The target is a 4'-phosphopantetheinyl transferase family protein from Flavobacteriaceae.

Target sequence: MPLYKTIKPNSYTSIFVWKIEESFDELLENTPLTERSENRLLSMKSELHQRGFLSVRHLLKAAGYNDFDLYYTDNGKPHLKDGNHISITHSFTFSALIISDIEVGIDIEKNREKIKIIQHKFVNFERGFIHEDDD

Starting nanobody, numbered sequentially along the chain: QVQLQESGGGLVQAGGSLRLSCAASGIIISKNLLAWYRQTPGKQRERIAIITRGGITAYVDSVKGRFTISRDDAKNTMYLQMNSLIPEDTAVYYCNLKLLSRREVETFWGRGTQVTVSS

Predicted structure:
């Protein structure tokens, strides 16, 4: 199951990237989900979105969390119960999450496979393409 | 010990109906994700229907509108109502249960029941 890349821009921030190669059933296997997440997963109309959703749970596992460590505000924004900051993004091919003790954001540009990291209040910076040759 | 027992399979003419049951013992289904799979010879096992703990359902396109998954938590049993059957529905049907906890998922399978749809 391909954890594609782990990036640590600094000592308090970690980024995890997943290359989505698995089927829905492969991704669902051995993936703990809350009831809310099960309902969200099955309400999605696109298997591609479903696979993206599930791959994020694999990223949570790689980061030392699981789906039960998340909660959502009314606008659907995910939060970690331990108070660390999280941001989640995905495209058809990749998913990524960022975790930090400061407020951060992450975005994958769909057409370019490029990660954009947004540090709240201070700095935006871009990482290069998510590509098997980027290391 | 957890056991899943399918029943209700058999031979049916095209256009007919069958209702499959999956009775669980050794586990309470009310907190579990449930699904029906089927497998034809020479093909991979295919998930055709799934139902969440909260009753949200999803189906593959080939069975939408014809098949209905349901659960009766009081009877500890899952069902698949199969209507407007066609010969392509001929397969071994398996029930599947995923026990979801905070740290792990355990997966249980039934032994399968044969459904044969004659033209």
């Amino acid at each position: 199951m391909p954890l594609y890349k782990t990036i640590k821009p600094n000592s308090y921030t970690s980024i995890f990237v997943w290359k989505i190669e698995e089927s829905f059933d492969e991704l669902l296997e051995n993936t703990p989900l809350t009831e809310r997440s099960e309902n969200r997963l099955l309400s999605m109309k696109s298997e591609l979105h479903q696979r993206g959703f599930l791959s994020v749970r694999h990223l949570l596992k790689a980061a030392g969390y699981n789906d039960f460590d998340l909660y959502y505000t009314d606008n659907g924004k995910p939060h970690l119960k331990d108070g660390n900051h999280i941001s989640i993004t995905h495209s058809f091919t990749f998913s990524a999450l960022i975790i930090s003790d400061i407020e951060v954001g992450i975005d994958i540009e769909k057409n370019r496979e490029k990660i954009k990291i947004i540090q709240h209040k201070f700095v935006n910076f871009e990482r290069g393409f998510i590509h098997e040759d980027d290391d | 010990q957890v056991q899943l027992q399918e029943s209700g399979g058999g031979l049916v003419q095209a256009g007919g109906s069958l209702r499959l049951s999956c009775a669980a013992s050794g586990i309470i289904i009310s907190k579990n994700l449930l699904a029906w799979y089927r497998q034809t010879p020479g093909k991979q096992r295919e998930r055709i229907a799934i139902i969440t703990r909260g009753g949200i359902t999803a189906y593959v396109d080939s069975v939408k509108g014809r098949f209905t998954i349901s659960r009766d938590d009081a009877k500890n049993t899952m069902y698949l109502q199969m209507n407007s059957l066609i010969p392509e529905d001929t397969a071994v049907y398996y029930c599947n249960l995923k026990l979801l906890s905070r740290r792990e998922v355990e997966t249980f399978w039934g032994r399968g029941t044969q459904v044969t749809v004659s033209s």

Every structure, gain, loss and unchanged result described here is computed rather than measured.

## Round 1

What does R53->Y + G54->N + K98->V + R102->I, across CDR2 and CDR3, do to the starting nanobody?

Prediction: It binds worse in the model, with no reliable placement on the target. Originally, R53 and K98 form salt bridges with target E38 and E29, G54's backbone hydrogen-bonds to target E35, and R102 rests against target F68. Removing positive charges beside acidic residues may hurt, but no single mutation can be blamed.

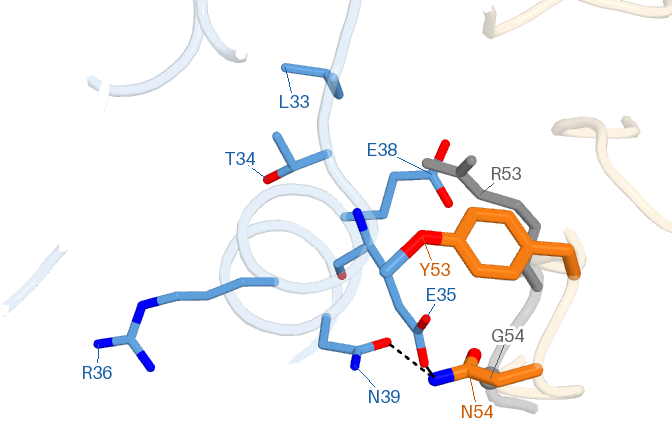
R53->Y and G54->N near target E35, E38 and N39, with old side chains gray, new ones orange and target residues blue. In every panel, a dashed line is a polar contact in that particular model; the text goes by what most predictions agree on, which may be fewer bonds.

## Round 2

How does S101->L in CDR3 fare?

Prediction: The mutation is predicted to be neutral and is not kept. Serine and leucine both only graze target P32 and F68, so the added hydrophobic bulk apparently finds little to cover.

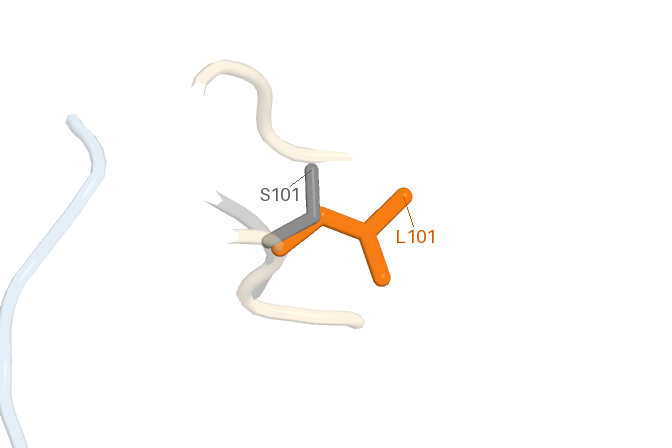
S101->L, with no target residue near enough to draw.

## Round 3

What follows from E104->D in CDR3?

Prediction: The modelled interface is about the same, so E104 stays. Aspartate keeps the negative charge on a shorter side chain, and both residues merely brush target P32.

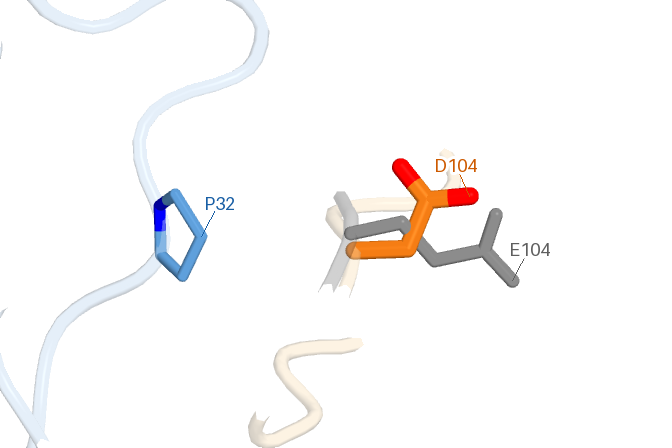
E104->D beside target P32.

## Round 4

What is the effect of T52->V + R53->L + G54->T in CDR2 + E104->F in CDR3?

Prediction: The modelled interface deteriorates, leaving the pose uncertain, and the set is discarded. Valine lacks the hydroxyl with which T52 can hydrogen-bond to target N39, and leucine cannot replace R53's salt bridge to target E38. This polar patch may suit hydrophobic replacements poorly, though the individual effects are unresolved.

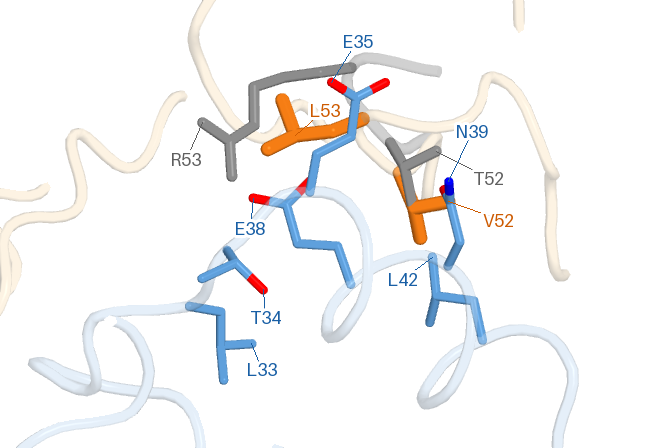
T52->V and R53->L near target E35, E38, N39 and L42, with the variant overlaid on the earlier design's pose.

## Round 5

How does the nanobody respond to R103->L in CDR3?

Prediction: Computed binding hardly changes, and the mutation is not adopted. Either side chain stays at the fringe of target P32 and N66, suggesting that this positive charge contributes little.

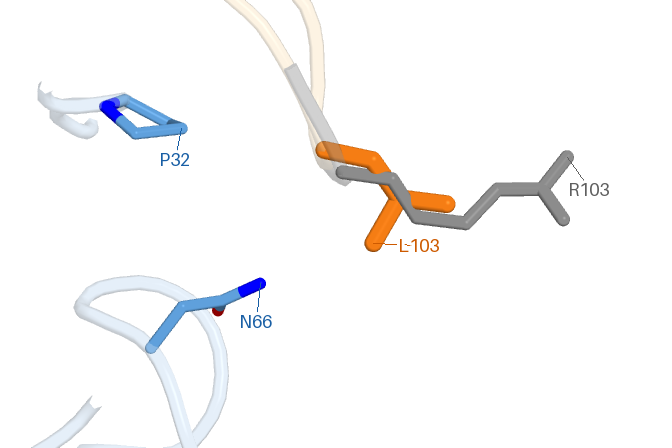
R103->L beside target P32 and N66.

## Round 6

What happens with L33->I in CDR1?

Prediction: The variant is predicted to bind worse and is dropped. Binder L33 makes hydrophobic contact with target L28, whereas the isoleucine variant cannot be placed with confidence. Isoleucine is the same size but branches nearer the backbone, so shape probably matters here.

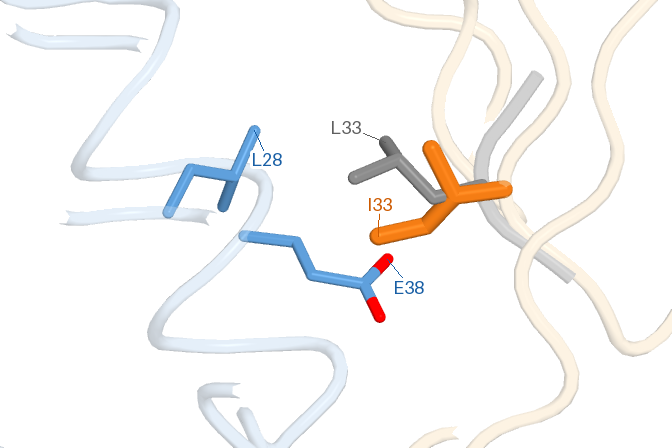
Binder L33->I near target L28 and E38.

## Round 7

What does I50->F in CDR2 do?

Prediction: It is predicted to be deleterious, so I50 remains. Isoleucine lies against target L42. Phenylalanine is also hydrophobic, but its rigid ring may be too bulky for this space; the pose is too uncertain to confirm that.

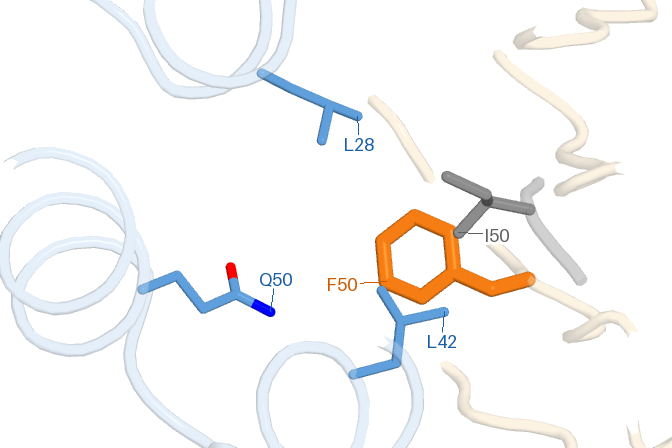
I50->F near target L28, L42 and Q50.

## Round 8

What comes of T52->F in CDR2?

Prediction: The modelled interface deteriorates, and the mutation is rejected. T52 nestles against target E38 and L42 and hydrogen-bonds to target N39. Phenylalanine removes the hydroxyl and adds a large ring, either of which could explain why no dependable pose emerges.

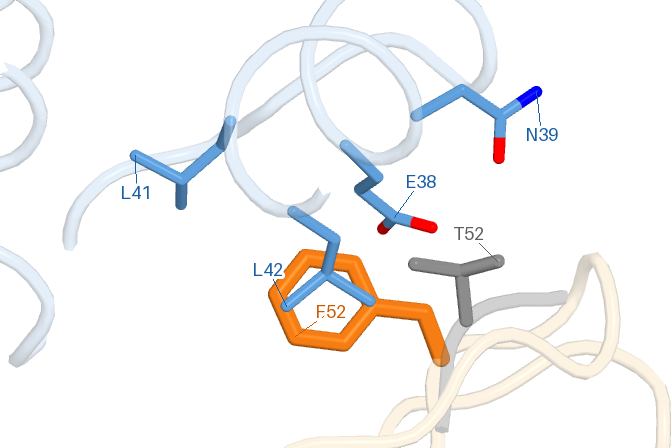
T52->F among target E38, N39, L41 and L42.

## Round 9

How does I56->V in CDR2 compare?

Prediction: This variant is predicted to bind about as well, and I56 stays. Valine is one carbon smaller yet still meets target N39 and L42, so that carbon seems dispensable.

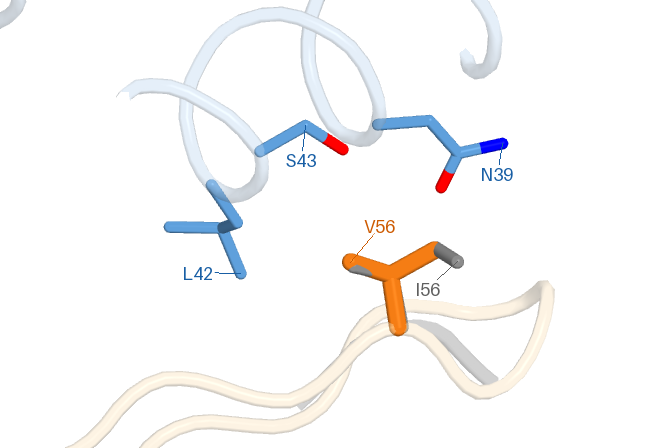
I56->V beside target N39, L42 and S43.

## Round 10

What results from R103->P in CDR3?

Prediction: The effect is predicted to be neutral, and proline is not retained. Position 103 remains peripheral, but its neighbors rearrange. Binder L100 gains a backbone hydrogen bond with target L33, while R102 loses its hold on target N66 and F68, and V105 leaves target T31. Proline's constrained backbone may reshape the loop, with gains offsetting losses.

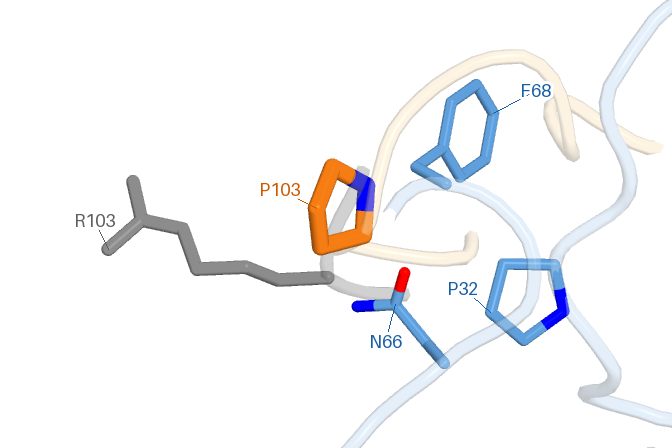
R103->P near target P32, N66 and F68.

## Round 11

How does T52->W + I56->L + K98->Y + L100->K, spanning CDR2 and CDR3, turn out?

Prediction: The combination is predicted to bind worse and is set aside, with no trustworthy pose. It removes the side chains that bond to target N39 and E29, and alters those meeting target L42 and E38. Tryptophan may crowd position 52, as suspected for phenylalanine, but any of the mutations could contribute.

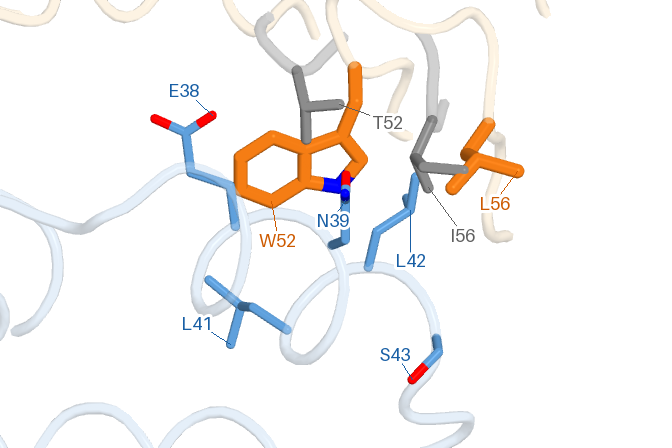
T52->W and I56->L near target E38, N39, L42 and S43.

## Round 12

What is the effect of T52->S in CDR2?

Prediction: The modelled interface improves greatly, making this the best design so far. Serine keeps the hydrogen bond to target N39 and the contact with target E38, while giving up target L42. Neighboring R53 now also lies against target E38. Losing threonine's methyl group may let the loop settle more closely, although these modest contact changes do not fully explain so large a gain.

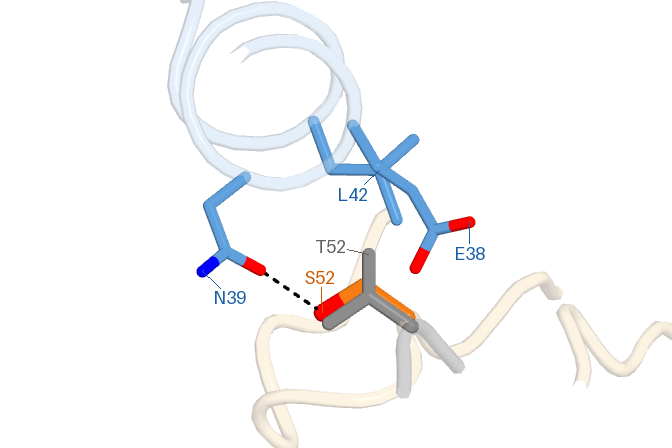
T52->S beside target E38, N39 and L42.

## Round 13

With S52 in place, what does I56->F in CDR2 do?

Prediction: Expected binding is essentially unchanged, so the mutation is not kept. The ring retains target N39 and L42 and reaches S43. Binder S52 and G54 gain interactions with target N39, but framework Y37 loses its hydrogen bond to target D25. Position 56 seems to have room for bulk without benefiting from it.

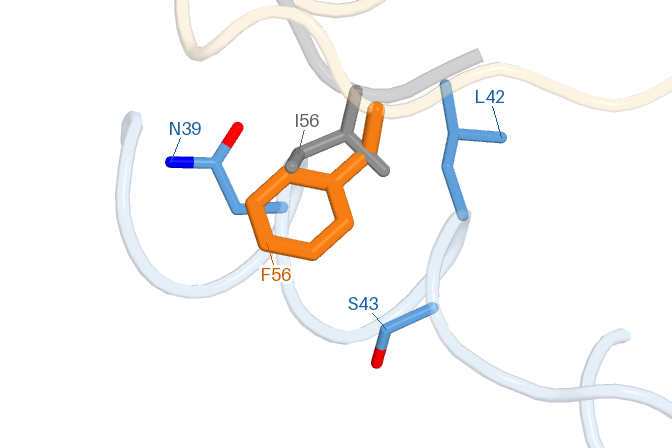
I56->F beside target N39, L42 and S43.

## Round 14

What happens with L100->M in CDR3?

Prediction: The nanobody is predicted to bind better, and M100 joins S52 in the best design so far. By this stage, leucine only skims target T31, L33 and E38. Methionine settles against target P32, probably because its longer, flexible side chain can reach the nonpolar proline ring.

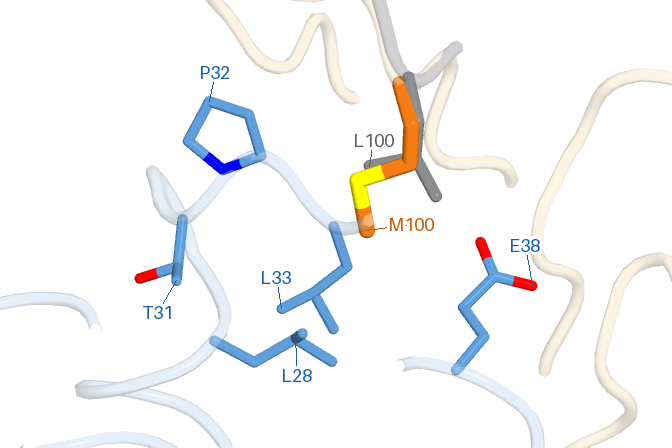
L100->M near target T31, P32, L33 and E38.

## Round 15

How does K98->R in CDR3 fare?

Prediction: The swap is predicted to be neutral, and K98 stays. Both long, positive side chains lie along target L28 and form a salt bridge with target E29, so they appear interchangeable here.

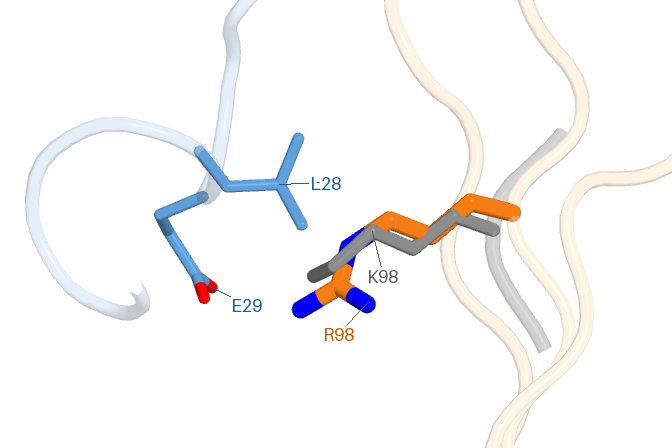
K98->R beside target L28 and E29.

## Round 16

What does I56->V in CDR2 do now that S52 and M100 are present?

Prediction: The modelled interface again holds steady, and valine is not adopted. It preserves the contacts with target N39 and L42. Binder A58 now also meets target L42, with no evident benefit.

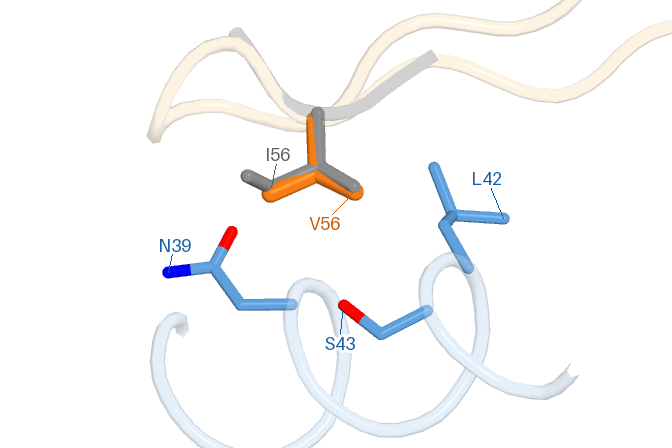
I56->V near target N39, L42 and S43.

## Round 17

What follows from I50->L + I56->V + A58->M in CDR2 + K98->R in CDR3?

Prediction: The set is predicted to be beneficial, and all four mutations enter the best design so far. L50 keeps target L42 and adds F24. Where alanine scarcely reached target L42, M58 covers target F24, L42 and Q50. V56 adds target S43, and G54's backbone hydrogen-bonds to target N39. In exchange, R98 loses the salt bridge to target E29 and draws away from L28, and Y37 loses its bond to target D25.

Since I56->V and K98->R were each neutral alone, broader hydrophobic coverage by L50 and M58 is a plausible explanation, but neither is tested separately.

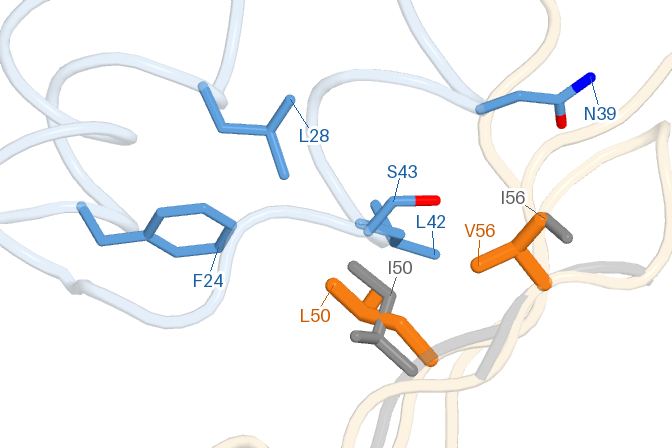
I56->V and I50->L near target F24, L28, N39, L42 and S43.

## Round 18

What is the result of L33->W + T57->L + S101->W + V105->S, across all three CDRs?

Prediction: The variant is predicted to bind far worse, has no credible pose and is discarded. Beforehand, binder L33 fits against target L28 and E38, and V105 against target N30, T31 and P32, while T57 and S101 are marginal. Tryptophan may overfill position 33 and serine may weaken the nonpolar contact at 105, but their effects cannot be separated from the rest.

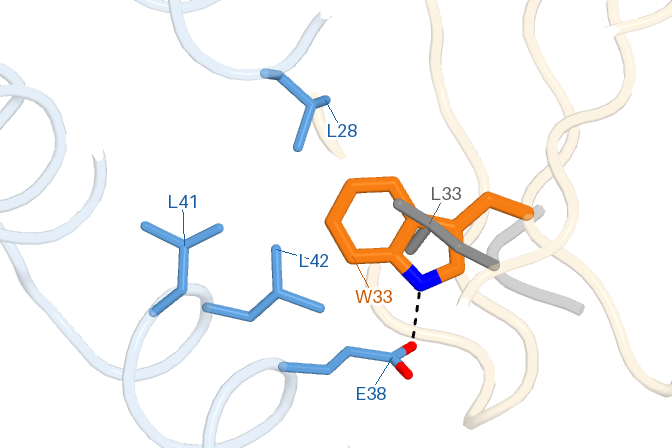
Binder L33->W near target L28, E38, L41 and L42.

## What the target favors

The best design overall comes from round 17 and carries I50->L + T52->S + I56->V + A58->M + K98->R + L100->M. It has a confidently modelled interface and is predicted to bind far better than the starting nanobody.

Final sequence: QVQLQESGGGLVQAGGSLRLSCAASGIIISKNLLAWYRQTPGKQRERIALISRGGVTMYVDSVKGRFTISRDDAKNTMYLQMNSLIPEDTAVYYCNLRLMSRREVETFWGRGTQVTVSS

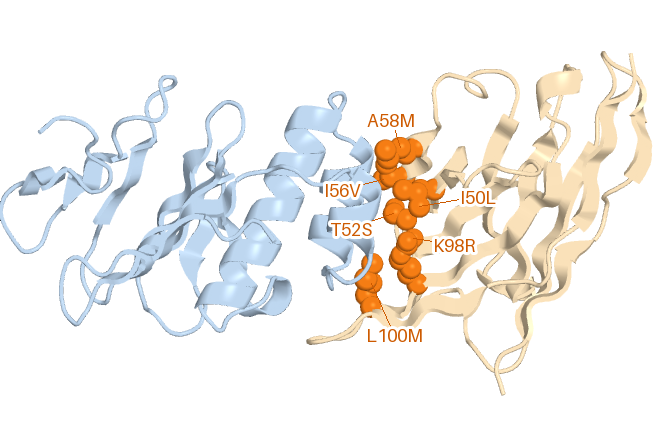
The final complex, with the target pale blue, the binder pale orange and side chains that differ from the start as orange spheres.

The predictions favor a small hydroxyl side chain at binder position 52, where serine bonds to target N39. Beside it, the best design keeps R53 paired with target E38 and G54's backbone bonded to target N39, while framework R47 pairs with target D25. These three positions are never varied alone, so their support comes from modelled contacts.

Around this polar core, the predictions favor aliphatic side chains: leucine at binder position 33 against target L28, L50 and M58 together over target F24 and L42, and M100 and V105 at target P32. Binder R102 extends the interface to target N66 and F68. Position 56 accepts valine, isoleucine or phenylalanine, position 98 accepts lysine or arginine, and the single mutations at 101, 103 and 104 make little difference.

The models argue against isoleucine at 33 and aromatic rings at 50 or 52. Combinations that remove R53's charge or place tryptophan at 33 are also disfavored, though with less certainty about the cause.